# Mutating a nanobody against quinol monooxygenase YgiN

The target is quinol monooxygenase YgiN from Bacteroidota: MPINLTVVFKSKPEHIEDVRAMLLNLVEKSREEKACLQYDLHHGTKNPEIFIFHEIWESQEGLDLHDQQPYIKKLVAEIPALIQEPAAIYHTELLNL

The starting nanobody, numbered sequentially rather than by an antibody scheme: EVQLVESGGGLVQPGGSLRLSCAASGFELSMFYMYWVRQAPGKGLEWVSEIGSLYGSTKYPDSVKGRFTISRDNAKNTLYLQMNSLRPEDTAVYYCAKGGVYSGDDGIDYRGQGTLVTVSS

In silico complex, binder last:
Amino acid sequence: MPINLTVVFKSKPEHIEDVRAMLLNLVEKSREEKACLQYDLHHGTKNPEIFIFHEIWESQEGLDLHDQQPYIKKLVAEIPALIQEPAAIYHTELLNL
Amino acid sequence: EVQLVESGGGLVQPGGSLRLSCAASGFELSMFYMYWVRQAPGKGLEWVSEIGSLYGSTKYPDSVKGRFTISRDNAKNTLYLQMNSLRPEDTAVYYCAKGGVYSGDDGIDYRGQGTLVTVSS
Repeated sequence: MPINLTVVFKSKPEHIEDVRAMLLNLVEKSREEKACLQYDLHHGTKNPEIFIFHEIWESQEGLDLHDQQPYIKKLVAEIPALIQEPAAIYHTELLNL
Repeated sequence: EVQLVESGGGLVQPGGSLRLSCAASGFELSMFYMYWVRQAPGKGLEWVSEIGSLYGSTKYPDSVKGRFTISRDNAKNTLYLQMNSLRPEDTAVYYCAKGGVYSGDDGIDYRGQGTLVTVSS
């Protein structure tokens, strides 16, 4: 069953450009994974510290493999110094078909 | 300061169960890959579980798969290892470990003092 996620990062104000670059690289690499059905990054227009992913993964197995990628492990190790709080992750389902 | 404090070890009979806890301080446990590793007498470190930071994926070696379960409680900043169907070869000092950006072997950045698990009749 496809996995639908919304992920929110809240950058420290002084690190917005660093976070932007890091997350854009994540988009590029994530979309190369066969299980990745959607990986879109949105930047807050009125809240410039906010970055939001909308992700769809083909299966839980695909998401688990994504979570184990070297570039995800690198992100996880580096990003805590750049953000205000832990990333928020929401597992969702689409209500308006 | 980063600290990891393991607890819950003890003596248990073969086939028994035990739940280990690891209290973390000085960092948000949910932001990092977290691990349980163990060291049997006279042996090197062996990883026995991994939980992913962002998506929470779990990973186990064949030696413990199906018997051990890693989990965490982000509100309490605590990592757990549920150990079932314990065997004498599971006897070891168990350590909670935090992953980091760079590591020689496993990406392990810090580990606690350990808690002893003895599986014996």

All structures here are predicted, and each outcome comes from comparing computed interfaces, not from measurement.

## Candidate 1

The first pair, p.Ser57Gly + p.Val101Ile, changes the binder's Ser57 in CDR2, which touches target Asp64 and hydrogen-bonds to Asp67, and its Val101 in CDR3, which rests on target Ala77.

This variant is predicted to engage the target far less strongly than the starting design, which remains the current lead. No reliable pose emerges. Losing the serine hydroxyl and loosening the loop could be responsible, but the mutations aren't tested separately.

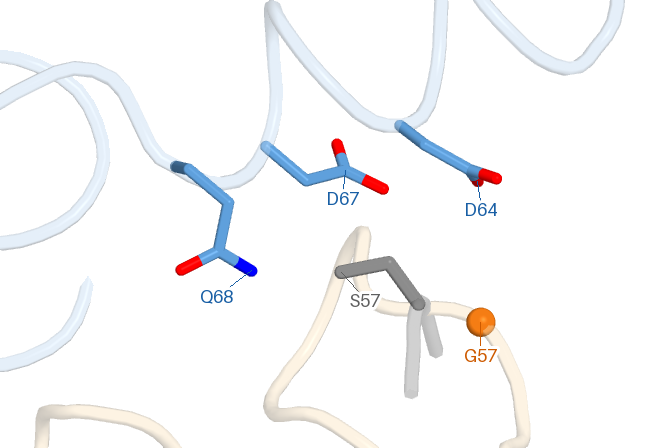
Binder p.Ser57Gly near target Asp64, Asp67 and Gln68, with the old side chain gray, the new orange and target residues blue. The close-ups each come from a single predicted structure, whose polar contacts are dashed; a bond that most other predictions lack is treated as absent in the text.

## Candidate 2

In CDR2, p.Tyr55His replaces a ring that lies against target Leu5, Leu63 and Asp67 and hydrogen-bonds to target Glu55 and His66.

With histidine, modelled binding comes out far weaker than for the current lead, and the nanobody can't be placed with confidence. Histidine is shorter and more polar, so it probably cannot cover the leucines while reaching the same hydrogen-bond partners.

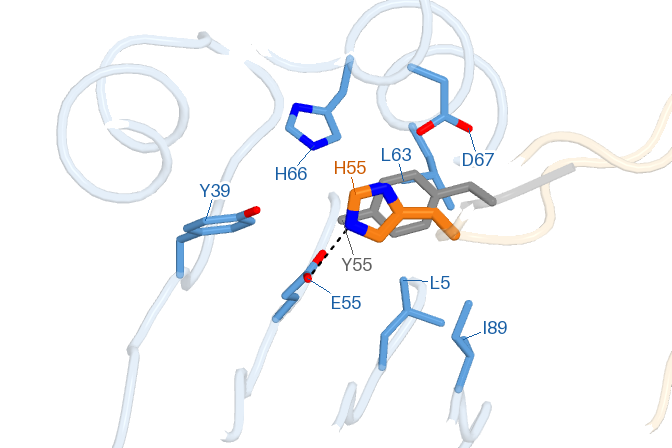
Binder p.Tyr55His among target residues including Leu5, Glu55, Leu63 and His66.

## Candidate 3

The mutation p.Tyr102Gly removes a CDR3 ring that has no consistent contact with the target.

The result is a tighter predicted binder than the current lead, and it is carried forward. Glycine makes no lasting contact either, so the contacts don't explain the gain. Perhaps the loop settles more easily without the bulk.

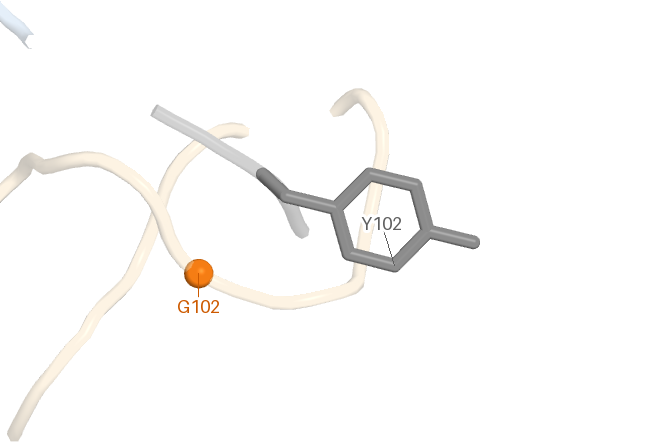
Binder p.Tyr102Gly, with no target residue near enough to draw.

## Candidate 4

In p.Ser30Gly + p.Gly52Ser, the binder's Ser30 (CDR1) starts out grazing target Pro86, and its Gly52 (CDR2) grazes target Asp67.

Predicted affinity shows no real departure from the current lead, so neither mutation is kept. Binder Ser52 gains a hydrogen bond to target Asp67, and binder Met31 reaches target Glu85. However, binder Tyr33 lets go of target Asp67 and Lys73, so gains and losses may cancel.

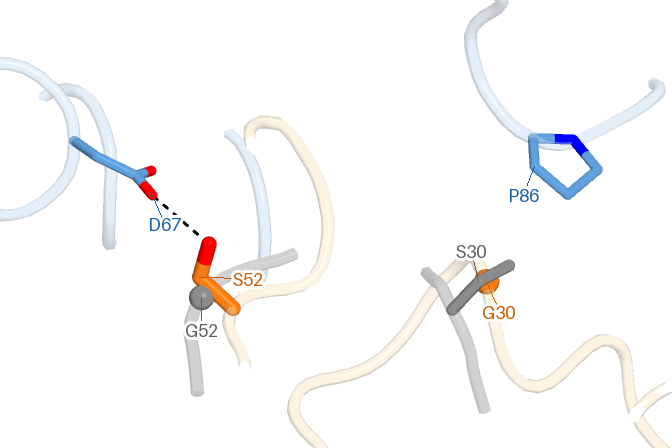
Binder p.Ser30Gly + p.Gly52Ser with target Asp67 and Pro86.

## Candidate 5

Of the binder residues changed by p.Leu29Ile + p.Met31Phe + p.Gly104Val, only Met31 in CDR1 has steady partners: target Pro80, Ile83 and Pro86.

The combination badly hurts predicted binding and leaves no trustworthy pose. A rigid ring may fit this hydrophobic patch less well than flexible methionine, though the other mutations could distort CDR1 or CDR3.

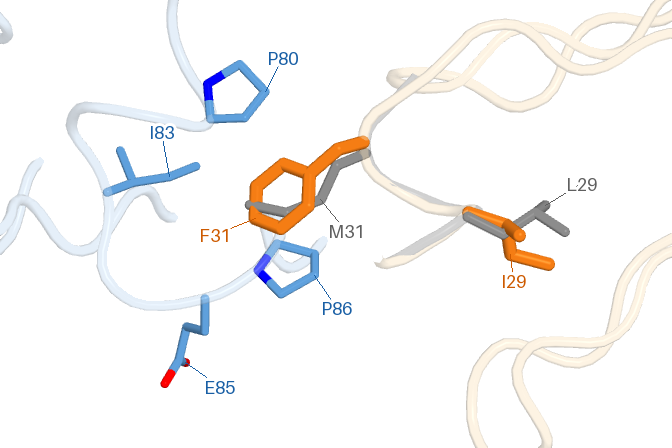
Binder p.Leu29Ile + p.Met31Phe beside target Pro80, Ile83, Glu85 and Pro86.

## Candidate 6

With p.Glu28Asp, a CDR1 side chain that leans on target Pro86 becomes shorter and keeps its charge.

The variant is expected to engage the target about as strongly as the current lead, which stays. Binder Asp28 only brushes the proline, while binder Tyr55 adds a backbone hydrogen bond to target Asp67. Glutamate's extra reach seems to matter little.

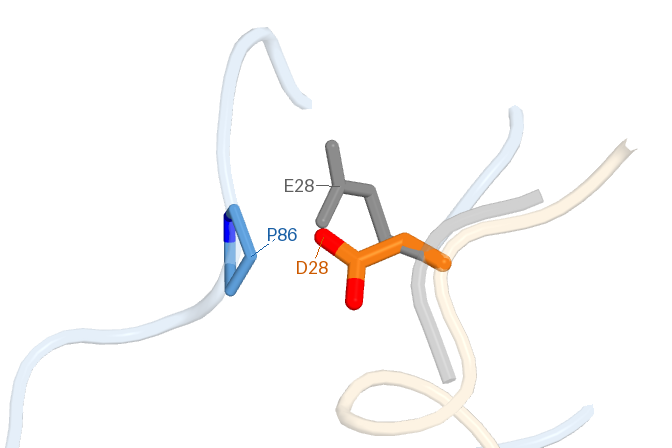
Binder p.Glu28Asp next to target Pro86.

## Candidate 7

Next is p.Glu28Asp + p.Met31Phe + p.Gly104Val. Binder Glu28 and Met31 share target Pro86, the methionine also covers target Pro80 and Ile83, and binder Gly104 has no regular partner.

Computed binding comes out far weaker than for the current lead, without a dependable pose. Since the aspartate is tolerated alone, suspicion falls on the phenylalanine, the valine or both.

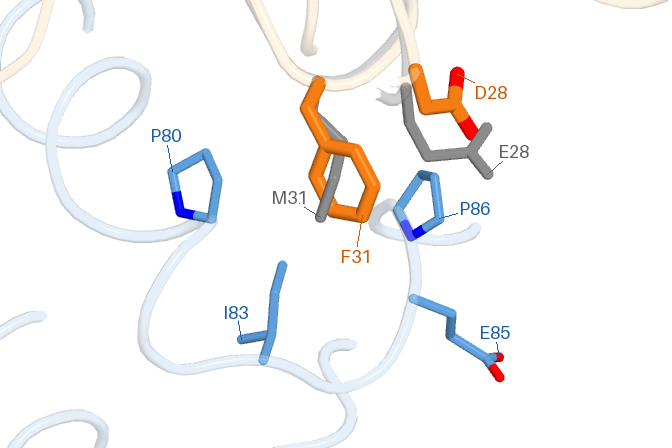
Binder p.Glu28Asp + p.Met31Phe with target Pro80, Ile83, Glu85 and Pro86.

## Candidate 8

The set p.Tyr33Glu + p.Ser53Trp + p.Val101Arg spans all three CDRs. Binder Tyr33 hydrogen-bonds to target Asp67 and touches Lys73 and Val76. Binder Ser53 meets target Val76, and binder Val101 meets target Ala77 and Glu78.

The resulting nanobody is a looser predicted binder than the current lead. Yet the glutamate forms a salt bridge with target Lys73, the tryptophan spreads over target Val76, Ile79, Pro80 and Ala87, and the arginine hydrogen-bonds to the backbone of target Glu78. These gains may not repay the losses: binder positions 33 and 56 no longer bond to target Asp67, and binder Phe32 leaves target Pro80.

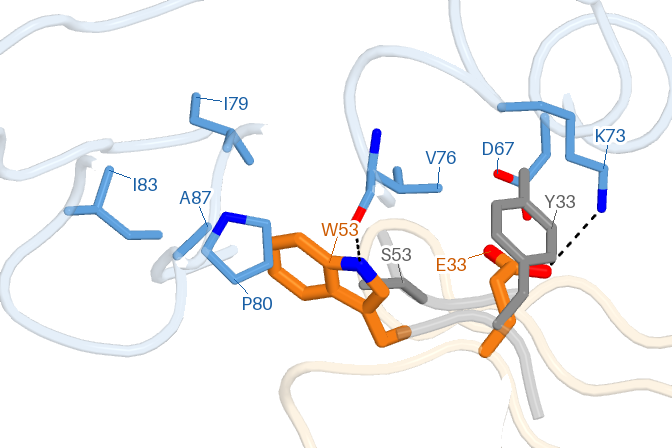
Binder p.Tyr33Glu + p.Ser53Trp with target residues including Asp67, Lys73, Val76 and Pro80.

## Candidate 9

Here p.Ser30Gly comes alone, removing a CDR1 side chain that skims target Pro86.

Predicted affinity declines from the current lead. That light touch disappears and binder Tyr33 loses a hydrogen bond to target Asp67, although binder Met31 gains target Glu85. Glycine may make CDR1 too mobile. Candidate 4 differs only by p.Gly52Ser and breaks even, which suggests that serine compensates.

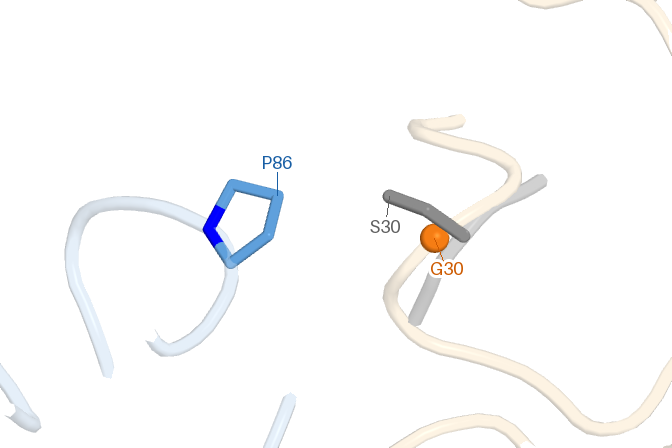
Binder p.Ser30Gly beside target Pro86.

## Candidate 10

In p.Met31Phe + p.Ser53Pro, the outgoing methionine covers target Pro80, Ile83 and Pro86, and the serine sits against target Val76.

The pair greatly hurts modelled binding relative to the current lead. Both new residues keep those partners, but binder Phe32 loses target Pro80 and binder Tyr33 stops bonding to target Asp67. Phenylalanine at 31 is the recurring suspect, though proline can't be cleared on this evidence.

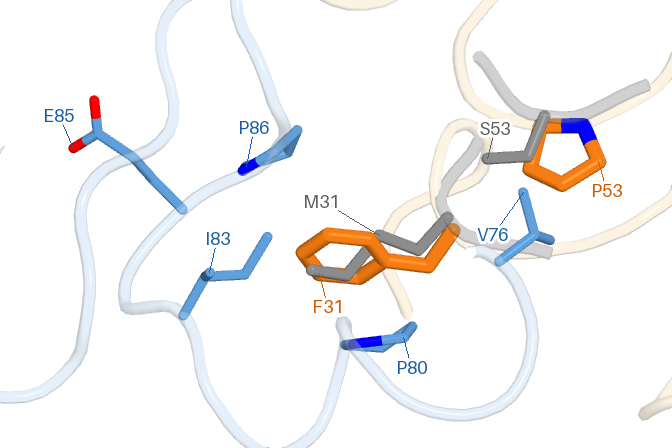
Binder p.Met31Phe + p.Ser53Pro with target Val76, Pro80, Ile83, Glu85 and Pro86.

## Candidate 11

The combination p.Leu29Ile + p.Met31Phe + p.Gly107Glu changes the same methionine on the target's Pro80 to Pro86 patch, plus two binder residues without stable contacts.

This variant is predicted to engage the target far less strongly than the current lead. The ring adds target Glu85 and binder Tyr55 bonds to target Tyr39, while binder Ser53 loses target Val76. The contacts don't explain so large a drop. Every candidate with binder Phe31 fares badly, hinting at excess bulk, but none isolates it.

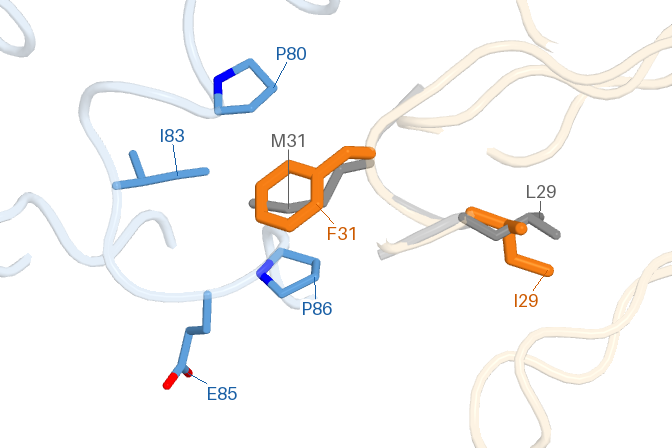
Binder p.Leu29Ile + p.Met31Phe near target Pro80, Ile83, Glu85 and Pro86.

## Candidate 12

In CDR3, p.Gly100Ala adds a methyl group to a residue that just reaches target Ala77.

With alanine, predicted binding comes out weaker than for the current lead. The contact remains marginal, and binder Met31 picks up target Glu85. Neither accounts for the loss, so the loop may need a backbone shape that favors glycine.

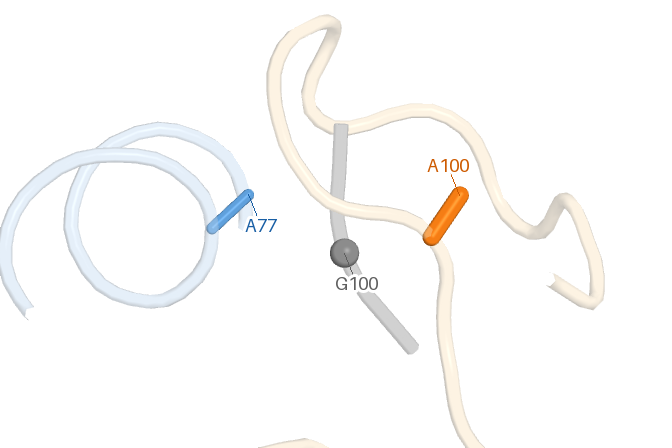
Binder p.Gly100Ala next to target Ala77.

## Candidate 13

The pair p.Gly52Ser + p.Ser53Pro changes CDR2 neighbors: the glycine lightly touches target Asp67, and the serine rests on target Val76.

This nanobody is a tighter predicted binder than the current lead and takes its place. Binder Ser52 hydrogen-bonds to target Asp67, and the proline keeps target Val76. Binder Tyr55 now reaches target Ile72, and binder Ser57 bonds to target Asp64. Proline may brace the loop while the hydroxyl serves the carboxylate, though the credit belongs to the pair.

Binder Phe32 and Tyr33 lose the same contacts as in candidate 10, so those losses alone probably don't explain that result.

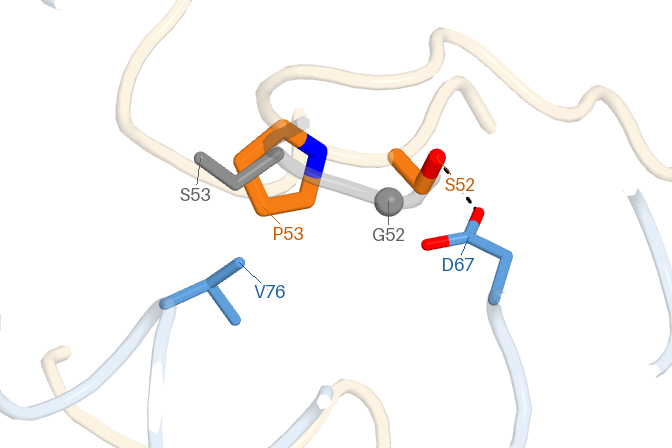
Binder p.Gly52Ser + p.Ser53Pro with target Asp67 and Val76.

## Candidate 14

With p.Val101Phe + p.Gly102Phe, rings replace two CDR3 residues that now only skim target Ala77.

Expected affinity falls below that of the current lead. Binder Phe101 settles against the alanine, while Phe102 finds no steady partner. This fits the earlier benefit of removing a ring at 102, although either mutation could be responsible.

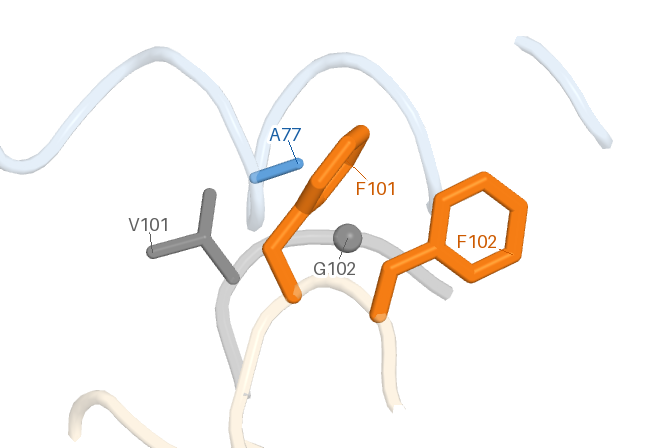
Binder p.Val101Phe + p.Gly102Phe near target Ala77.

## Candidate 15

In p.Tyr55Arg + p.Val101Phe + p.Ser103Glu, the outgoing tyrosine lies among target Leu5, Leu63, Ile72 and Ile89 and bonds to target Glu55 and His66. The valine grazes target Ala77, and the serine has no lasting contact.

These mutations severely hurt predicted binding compared with the current lead, and no credible pose remains. Arginine might seem a match for target Glu55, but its charge probably suits the hydrophobic surroundings poorly. The CDR3 changes may also contribute.

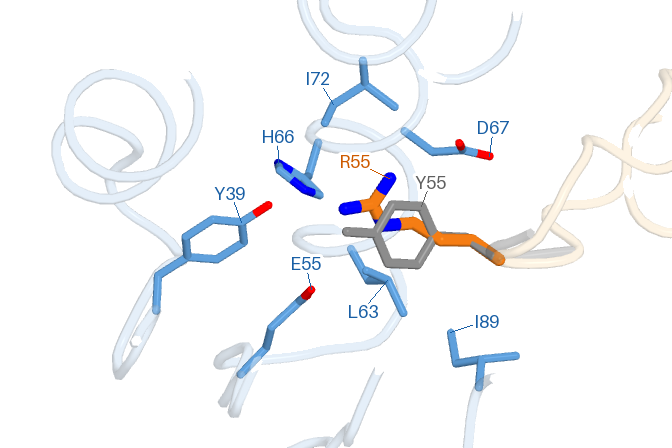
Binder p.Tyr55Arg, laid onto the earlier design's pose, with target residues including Glu55, Leu63, His66 and Ile72.

## Candidate 16

The pair p.Tyr55Asn + p.Ser57Tyr takes the ring from that same pocket and puts one where the binder's serine hydrogen-bonds to target Asp64 and Asp67.

The variant is modelled as engaging the target far less strongly than the current lead, and its placement is uncertain. Asparagine is probably too small for the pocket, and tyrosine may be too long to reproduce the serine's bonds.

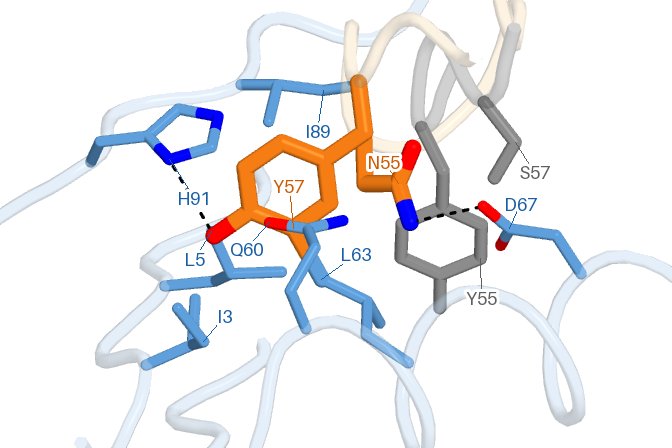
Binder p.Tyr55Asn + p.Ser57Tyr with target residues including Leu5, Leu63, Asp67 and Ile89.

## Candidate 17

Next, p.Ser30Asn + p.Ser52Gly + p.Leu54Val alters the binder's light touch on target Pro86, a hydrogen bond to target Asp67, and a leucine lying on target strand residues Val7 and Ile89.

Predicted binding comes out far weaker than for the current lead, with no settled pose. Glycine lacks the bonding hydroxyl and valine may fall short of the strands, but each mutation's share is unknown.

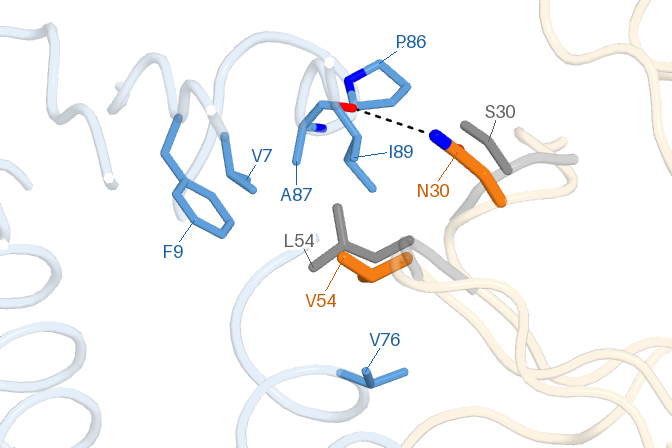
Binder p.Ser30Asn + p.Leu54Val with target residues including Val7, Phe9, Pro86 and Ile89.

## Candidate 18

The set p.Pro53Ala + p.Tyr55Gly + p.Ser103Thr replaces the proline on target Val76, the tyrosine bonded to target Glu55 and His66, and a CDR3 serine without a regular partner.

The result is a far looser predicted binder than the current lead and has no convincing pose. Emptying the tyrosine's pocket is the likeliest cause, given candidate 2, and losing proline's rigidity may add to it.

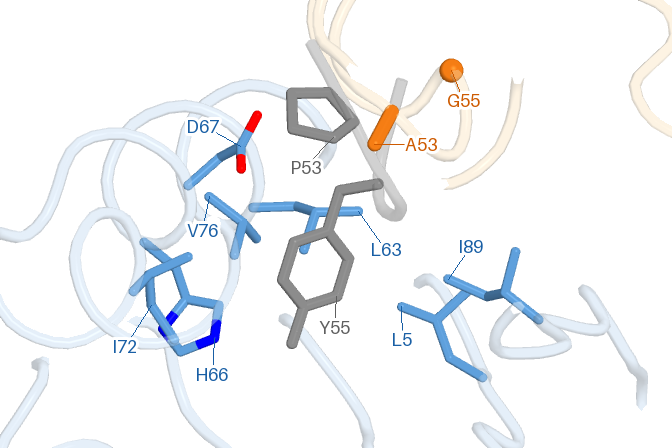
Binder p.Pro53Ala + p.Tyr55Gly, laid onto the earlier design's pose, with target residues including Leu63, His66 and Val76.

## Candidate 19

In p.Leu29Val + p.Met31Val + p.Ser52Thr, the leucine has no steady contact, the methionine now touches target Pro86 and Ala87, and the serine bonds to target Asp67.

Predicted affinity improves over the current lead, and all three mutations are kept. Binder Val31 sits against target Pro80 and Pro86, the threonine preserves the bond to target Asp67, and binder Leu54 gains target Val76. Binder Val29 still has no consistent partner. Compact, beta-branched side chains may steady the loops, though no single mutation can be credited.

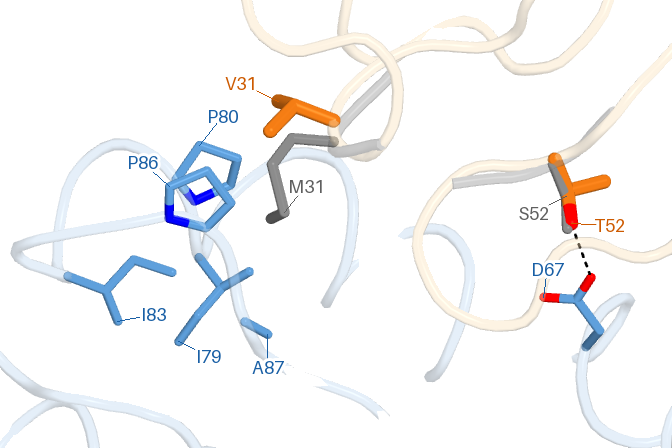
Binder p.Met31Val + p.Ser52Thr with target residues including Asp67, Pro80 and Pro86.

## What this target wants from a binder

The best design overall is candidate 19: EVQLVESGGGLVQPGGSLRLSCAASGFEVSVFYMYWVRQAPGKGLEWVSEITPLYGSTKYPDSVKGRFTISRDNAKNTLYLQMNSLRPEDTAVYYCAKGGVGSGDDGIDYRGQGTLVTVSS

It carries p.Leu29Val + p.Met31Val + p.Gly52Thr + p.Ser53Pro + p.Tyr102Gly. Its predicted binding is far better than the starting design's, with moderate confidence in the modelled interface.

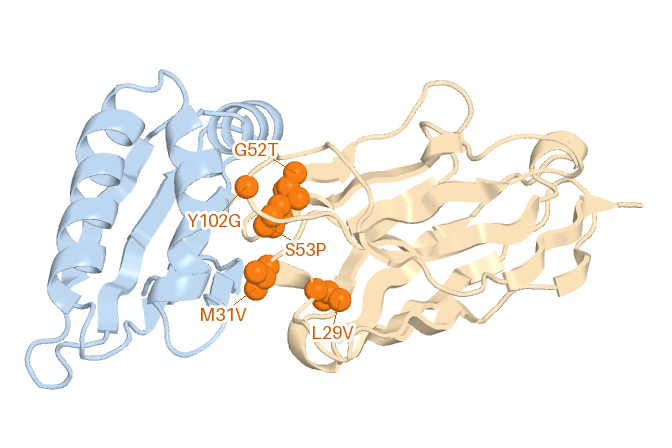
The final complex, with the target pale blue, the binder pale orange and side chains that differ from the start as orange spheres.

The predictions favor an interface carried by CDR2 and centered on binder Tyr55. Its ring lies among target Leu5, Leu63, Ile72 and Ile89, and it hydrogen-bonds to target Glu55 and His66. Around it, they favor small hydroxyl side chains at binder positions 52 and 57 for target Asp67, with 57 also serving target Asp64. Binder Pro53 and Leu54 provide hydrophobic cover for target Val76, and the leucine extends to target Ile89.

In CDR1, the favored design has a compact hydrophobic residue at 31 against target Pro80 and Pro86, while glutamate and aspartate do about equally well at binder position 28. CDR3 makes no steady contact in the final model, and glycine is the best residue tried at its positions 100 and 102.

The predictions argue against replacing binder Tyr55 or putting glycine alone at 30. Less directly, since these changes always come with others, they also argue against phenylalanine at 31, shortening Leu54 and replacing Ser57 in the binder. Extra contacts from bulkier side chains are a poor guide here, as several candidates gain them and still lose predicted affinity.